Substitutions in a nanobody against EutQ

The target was the ethanolamine utilization protein EutQ: MTGVTVTKPSYSAAEDRDFGPAKIEHRTAGTALSKLGTYFMVFQEDFYSDPWQLQYEESIFVIKGQLRIREGDKVTVGDPGDLVVLPKGVIVEYGGDIGTEVVLSITPVNWRDEI

The starting binder was a nanobody: QVQLQESGGGLVQAGGSLRLSCTVSGRTFNPYVDGWFRQAAGKGREFVAAMSSPFRSTYHTDSVKGRFTISKDSAKNTMYLQMNSLKPEDTAVYYCAHSDGDALDFAAGKFANWGQGTQVTVSS

Modelled complex:
């Protein structure tokens, strides 16, 4: 059975996709984890995402750059080393400076099956 | 219910450009994929380009990559297909379409909501 494993960055163009203003990789896809999902994201443009209502709990650790989470007219800023926490149900837009890198963890990772 | 309406089609000479628009209403805050398909006379619907939410990842079929660009104006609820360097082979009815689910194989059957279509004709 599967034990402790390592996943490596790929951000693969092998899926024949163009990345948009942010590239994101589900770094725990195909692992034995059933509830926790971890994603890595790089902002390629200074933009805000579409509004998104979280179907899961989320934490975001800022590796470099500046993360900005917008809730209506309120903006929460994350600098390198910060952990930004997002409860289920909030409606947010994800933003950041060009080159910002973050790691996001969510639970449950299978939230699409639950809605 | 998600509703889509295309505009911007027309007649253009080979090498020319057109920008198609698709106004989308009735979205939820759930993940979605919106896309452009085309259908030449006597053929099935063919995937052209798509954009996923919320991070606006884009996808283009090989035959249009580098020539067509999908984009979006969220304030206007409008998706665009900028078509440059048009060829007679691009002649088709172009449709915009919406999926509330995971449609990353871009199969037309995964898209539940469709616009009425707009004709693009590229003359030599």
């Amino acid at each position: 059975m599967t034990g402790v494993t390592v996943t490596k960055p790929s951000y693969s163009a092998a899926e024949d996709r163009d990345f948009g203003p942010a590239k994101i990789e589900h770094r725990t896809a195909g692992t034995a984890l059933s509830k926790l999902g971890t994603y890595f994201m790089v902002f390629q443009e200074d933009f805000y995402s579409d509004p998104w209502q979280l179907q899961y709990e989320e934490s975001i650790f800022v590796i470099k750059g500046q993360l900005r989470i917008r809730e209506g007219d309120k903006v929460t800023v994350g600098d390198p080393g910060d952990l930004v926490v997002l409860p289920k149900g909030v409606i947010v837009e994800y933003g950041g400076d060009i080159g910002t890198e973050v790691v996001l963890s969510i639970t449950p990772v299978n939230w699409r099956d639950e809605i | 219910q998600v509703q889509l309406q295309e505009s911007g089609g027309g007649l253009v000479q080979a090498g020319g450009s057109l920008r198609l628009s698709c106004t989308v209403s009735g979205r939820t805050f759930n993940p979605y994929v919106d896309g452009w398909f085309r259908q030449a006379a006597g053929k099935g619907r063919e995937f052209v380009a798509a954009m996923s939410s919320p991070f606006r990842s884009t996808y283009h079929t090989d035959s249009v990559k580098g020539r067509f660009t999908i984009s979006k104006d969220s304030a206007k609820n409008t998706m665009y297909l900028q078509m440059n360097s048009l060829k007679p082979e691009d002649t088709a009815v172009y449709y915009c379409a919406h999926s509330d689910g995971d449609a990353l194989d871009f199969a037309a059957g995964k898209f539940a909501n469709w616009g009425q279509g707009t004709q693009v004709t590229v003359s030599s």

Residues are numbered sequentially along each chain, without an antibody numbering scheme. Every structure and effect described here came from a computational model, and none was measured.

In the starting design, CDR1 laid F29 against target P51 and I91, and P31 against target W52 and W111. In CDR2, F55 sat among target A22, I24, M41, S49 and Y94, while the backbones of P54 and T58 hydrogen-bonded to those of target D50 and D18. Binder R56 and K72 formed salt bridges with target D50, and binder Y59 lay against target R17. This design was the first running best.

1. S57->R with Y59->Q, both in CDR2, was expected to leave affinity about unchanged. The new arginine brought its positive charge near target R17, and glutamine lost the tyrosine's hydrogen bond and packing there. Binder S53 gained a hydrogen bond to target D50, possibly compensating. Neither substitution was kept.

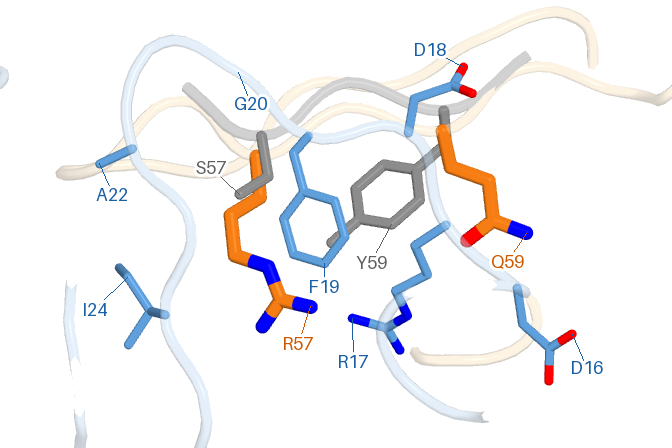
S57->R and Y59->Q near target D16, R17 and D18, with old side chains gray, new ones orange and target residues blue. These views use one predicted model apiece and draw its polar contacts as dashes; the discussion ignores those that don't recur across predictions.

2. For N30->I in CDR1 and R56->G in CDR2, the prediction was no real change in affinity. Position 30 still only grazed target Q55. Glycine gave up the arginine's contacts with target P21, Y48 and D50, suggesting that even its salt bridge was dispensable here. The running best stood.

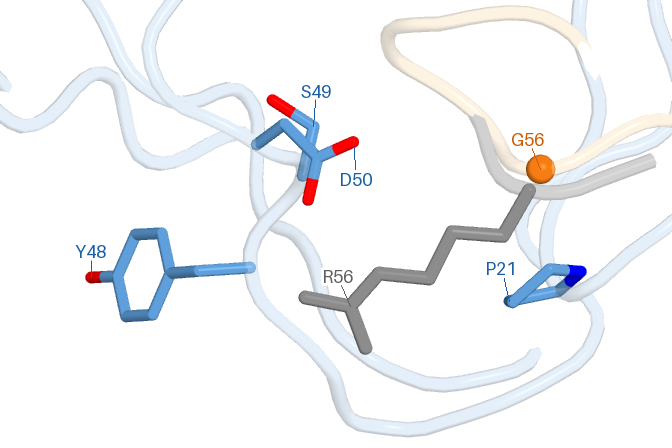
R56->G beside target P21, Y48 and D50.

3. Combining N30->H with the CDR2 substitution F55->M was also expected to make little difference to affinity. Histidine merely brushed target W52. Methionine kept only target I24 from the ring's packing partners, so a flexible hydrophobic side chain apparently sufficed. The mutant was set aside.

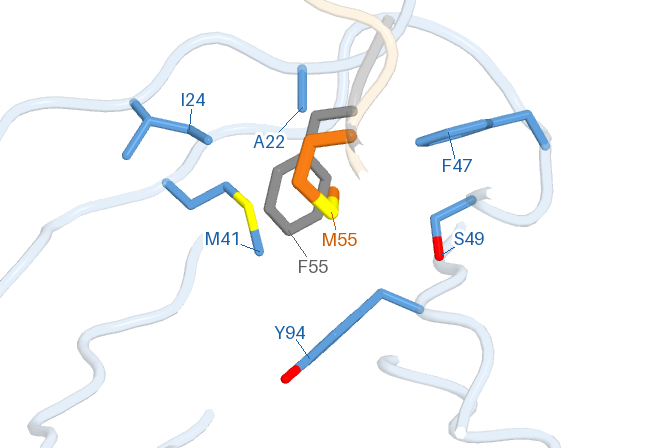
F55->M among target A22, I24, M41 and Y94.

4. P54->R, in CDR2, was expected to reduce affinity sharply and was discarded. Proline had packed on target D50 and W52 while making a backbone hydrogen bond to D50. The mutant could not be placed reliably on the target; plausibly, a long, charged side chain could not replace that compact ring.

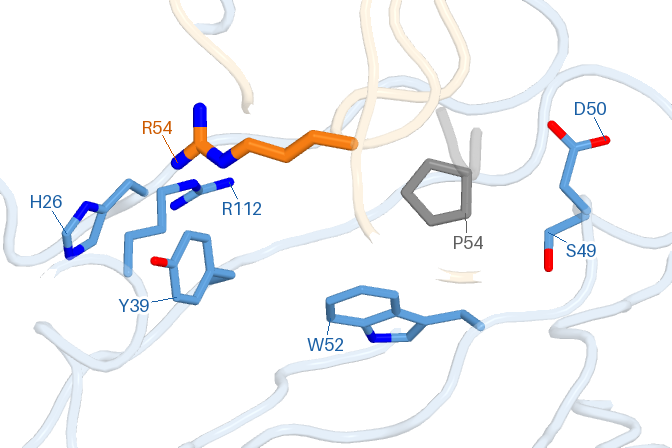
P54->R laid onto the earlier design's pose, near target S49, D50 and W52.

5. S52->E, in CDR2, was expected to enhance affinity and became the running best. Neither serine nor glutamate touched the target consistently. Binder Y59 gained packing on target D16, while binder R56 lost its contacts with target P21 and Y48. These shifts did not clearly explain the gain.

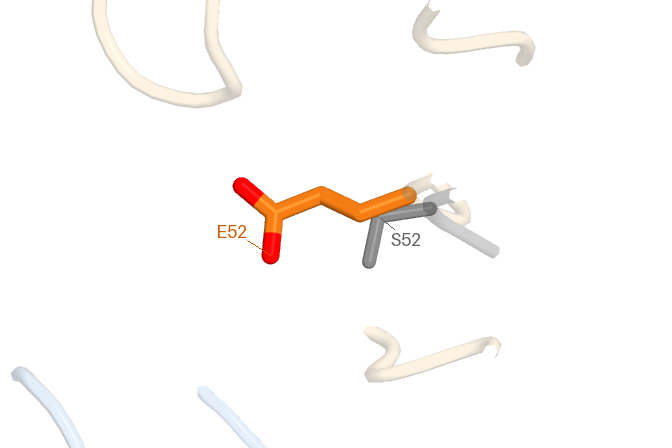
S52->E, with no target residue close enough to be drawn.

6. With N30->M and the CDR2 substitution S53->A, predicted affinity rose again, and both were carried forward. Methionine packed on target Q55 and alanine on target D50 and W52, where the polar originals had made only glancing contact. Nonpolar side chains may have fitted more snugly, though their contributions could not be separated.

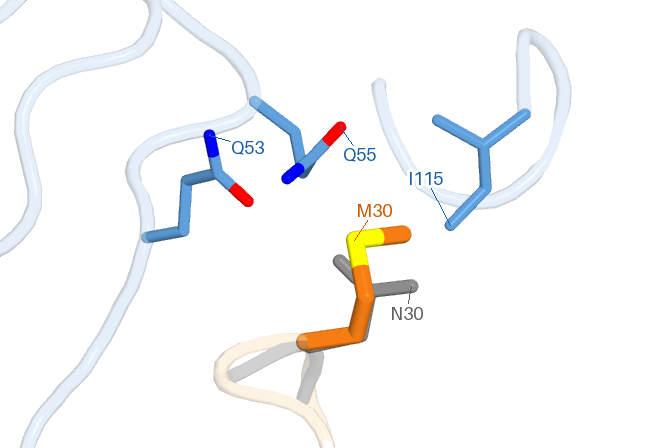
N30->M near target Q53, Q55 and I115.

7. A large reduction in affinity was expected from P31->I in CDR1, so proline stayed. It had rested against target W52 and W111, whereas isoleucine held no lasting contact. Hydrophobicity alone seemed insufficient: proline both stacks well on aromatic rings and restrains its loop.

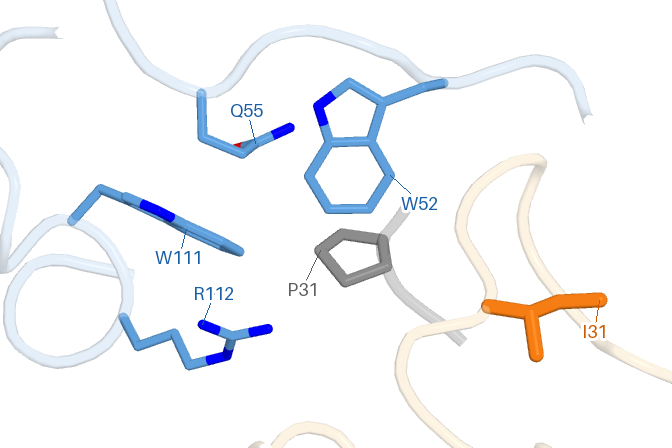
P31->I near target W52, W111 and R112.

8. F29->L in CDR1, paired with A103->G in CDR3, was expected to reduce affinity and was dropped. Leucine retained the packing on target I91 and a backbone hydrogen bond to target Q53, but lost target P51. Position 103 stayed off the interface, although glycine could have loosened its loop.

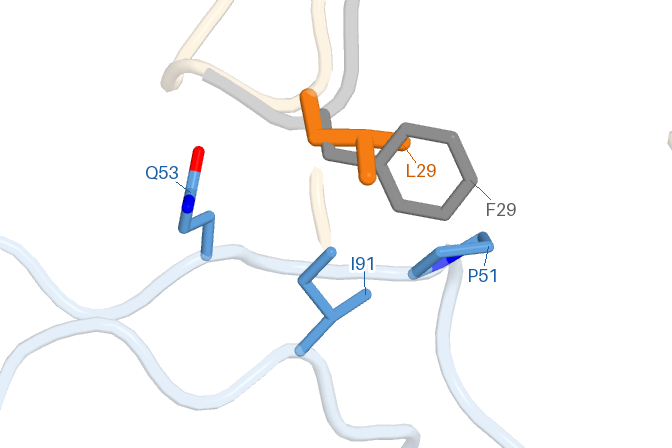
F29->L beside target P51, Q53 and I91.

9. The CDR2 pair T58->K and Y59->E brought a steep fall in expected affinity and was rejected. Lysine preserved the backbone hydrogen bond to target D18 and added packing there. Glutamate largely lost the tyrosine's contact with target D16 and R17. Since glutamine had been tolerated at 59, negative charge near this acidic target loop was one possible cause.

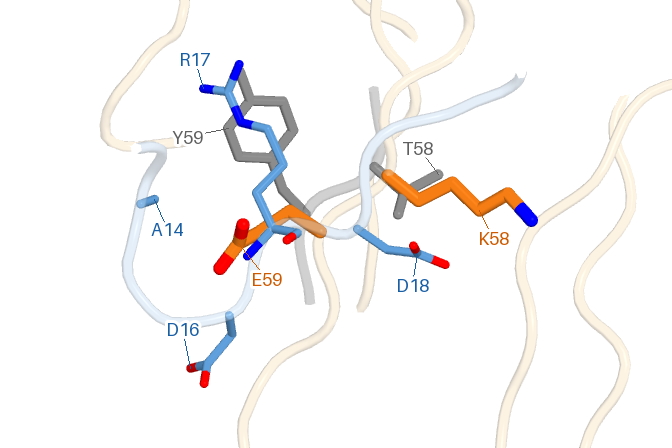
T58->K and Y59->E beside target D16, R17 and D18.

10. Y32->R in CDR1 with R56->N was expected to reduce affinity greatly, leaving the running best in place. Position 32 lost its light contact with target D50 and W52, and asparagine offered D50 a hydrogen bond instead of a salt bridge. The earlier tolerance of glycine at 56 cast suspicion on R32, without isolating it.

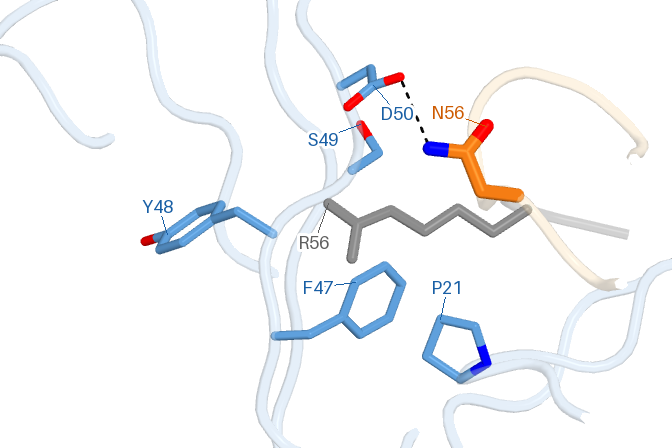
R56->N near target F47, Y48 and D50.

11. Expected affinity held roughly level with F29->I, which was not adopted. Isoleucine preserved the packing on target P51 and I91 and the backbone hydrogen bond to target Q53. This nonpolar patch apparently did not require an aromatic ring.

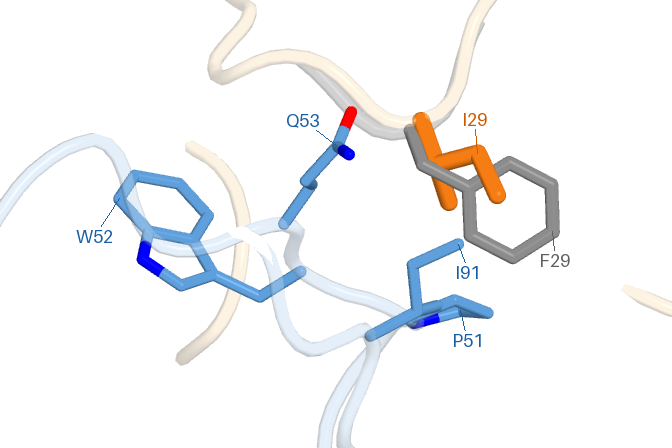
F29->I beside target P51, Q53 and I91.

12. F29->Y together with Y59->R left predicted affinity much the same. Tyrosine kept the phenylalanine's contacts and also packed on target Q53. Arginine traded packing on target R17 for a salt bridge with target D16, while binder E52 paired with R17. The new charge pairs brought no net advantage, and the running best remained.

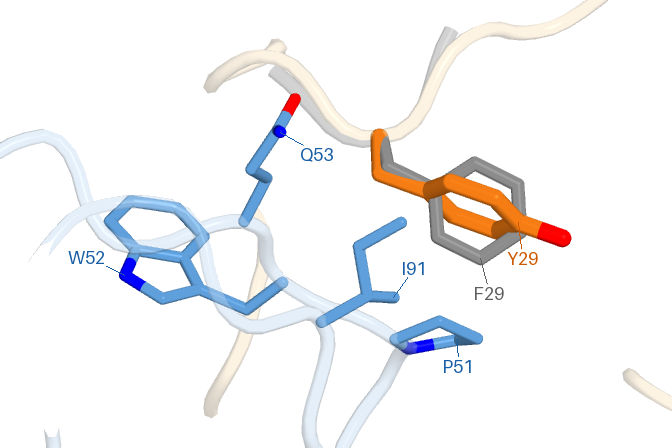
F29->Y beside target P51, Q53 and I91.

13. The mutant carrying F29->V and S57->R was expected to reduce affinity severely and went no further. Valine lost all steady contact, perhaps being too short to reach target P51 and I91. Arginine reached target E15, F19 and I24, but again lay near the like-charged target R17. Its earlier tolerance pointed tentatively to valine as the problem.

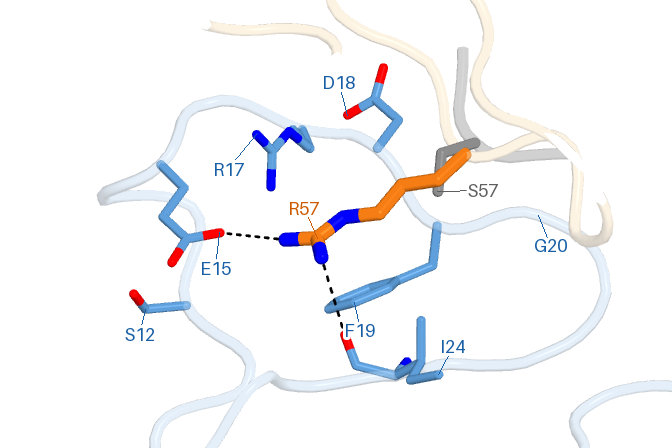
S57->R near target E15, R17, F19 and I24.

14. For P31->T with P54->L, a large loss of affinity was predicted, and both prolines were retained. Threonine kept target W52 and hydrogen-bonded to target R112, but lost target W111. Leucine packed more widely, reaching target S49 and Y94, yet lost the backbone hydrogen bond to target D50. Extra packing seemingly could not replace the geometry set by the prolines.

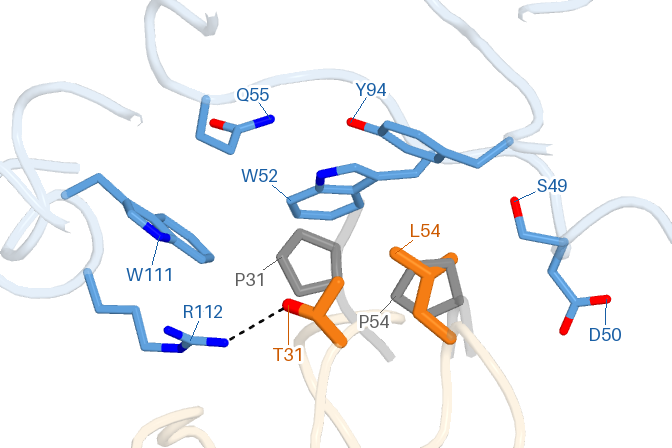
P31->T and P54->L near target D50, W52, W111 and R112.

15. M30->G with S57->A was expected to enhance affinity, giving a new running best. Glycine gave up the packing on target Q55, suggesting that methionine's contact had been unnecessary. Alanine packed on target R17, which serine had only skimmed, and binder Y59 regained its hydrogen bond there. Either a freer CDR1 backbone or a closer CDR2 fit could have helped.

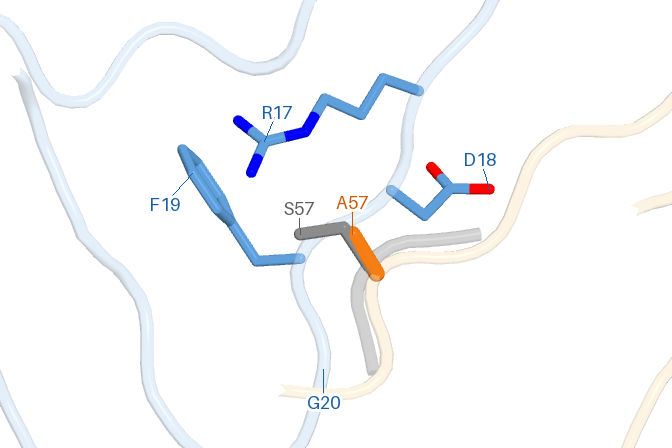
S57->A beside target R17, D18, F19 and G20.

16. G30->V and T58->G together were expected to reduce affinity markedly, and neither was kept. Valine hardly touched target Q55. Position 58 lost its backbone hydrogen bond to target D18, and binder A53 and A57 lost packing on target D50 and R17, respectively. Glycine's flexibility may have unsettled this stretch of CDR2.

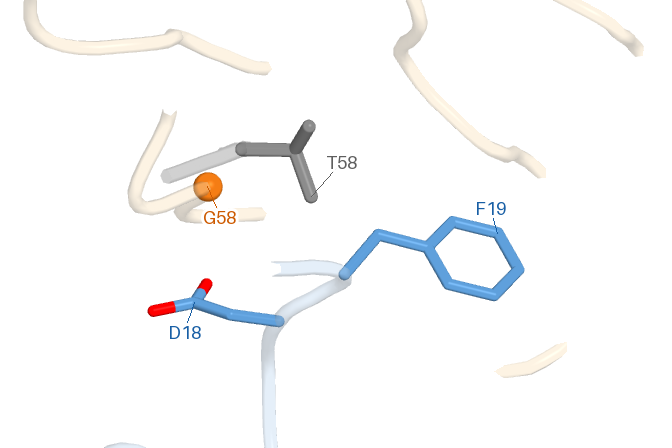
T58->G beside target D18 and F19.

17. With P31->K and P54->V, expected affinity dropped far below that of the running best, which stood. Lysine lost target W111 and I115 and put a positive charge beside target R112. Valine kept backbone hydrogen bonding to target D50 but no longer packed on it. Charge repulsion and the loss of rigid rings were both plausible causes.

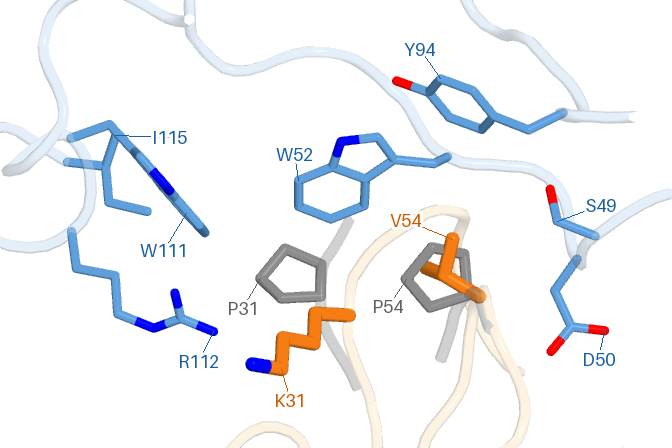
P31->K and P54->V near target D50, W52, W111 and R112.

18. The CDR3 substitutions S99->K and K110->E were expected to enhance affinity and were carried forward. Neither position contacted the target steadily before or after. Elsewhere, binder E52 formed a salt bridge with target R17, and binder R56 packed on target F47. Any effect was presumably indirect, perhaps through loop conformation.

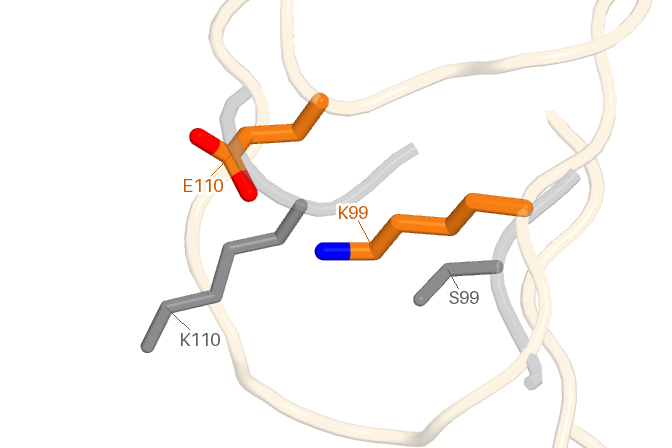
S99->K and K110->E, with no target residue close enough to be drawn.

19. F29->L with G30->L was expected to reduce affinity and was not retained. This time L29 kept all the phenylalanine's partners, including target P51, and L30 added packing on target Q55. The contacts did not explain the decline, although both mutants with leucine at 29 had now fared worse.

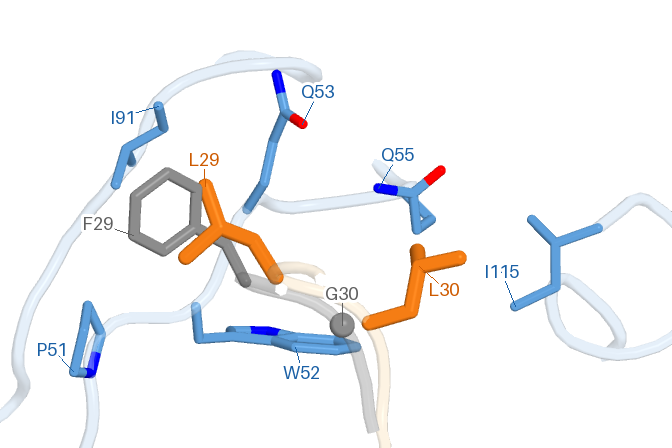
F29->L and G30->L near target P51, Q53, Q55 and I91.

The best design overall was mutant 18, with a confidently modelled interface and much higher expected affinity than the start. It carried N30->G, S52->E, S53->A, S57->A, S99->K and K110->E: QVQLQESGGGLVQAGGSLRLSCTVSGRTFGPYVDGWFRQAAGKGREFVAAMEAPFRATYHTDSVKGRFTISKDSAKNTMYLQMNSLKPEDTAVYYCAHKDGDALDFAAGEFANWGQGTQVTVSS

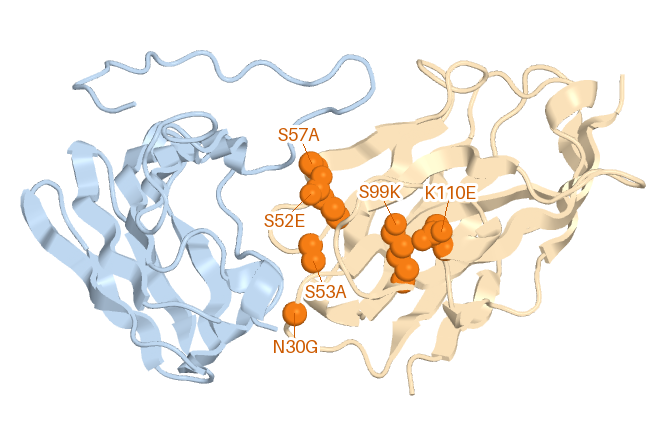
The whole final complex, with the target pale blue, the binder pale orange and side chains that differ from the start as orange spheres.

Against EutQ, the predictions favored an interface carried by CDR1 and CDR2. Binder P31 belonged against target W52 and W111, and binder P54 against target D50 and W52; every mutant replacing either fared far worse. Position 29 suited phenylalanine, tyrosine or isoleucine over target P51 and I91, and position 55 suited phenylalanine or methionine near target I24. Binder T58 held a backbone hydrogen bond to target D18, with tyrosine, glutamine or arginine acceptable at 59.

The predictions also favored glutamate at binder position 52, which eventually paired with target R17. Small residues at 30, 53 and 57, and K99 with E110, arrived in favorable pairs, so their individual value remained uncertain. Binder K72 and D102 made salt bridges with target D50 and R112, respectively, but were never varied. Besides replacing the prolines, the choices to avoid were leucine or valine at 29, arginine at 32, glycine or lysine at 58 and glutamate at 59, though each was seen only alongside another substitution.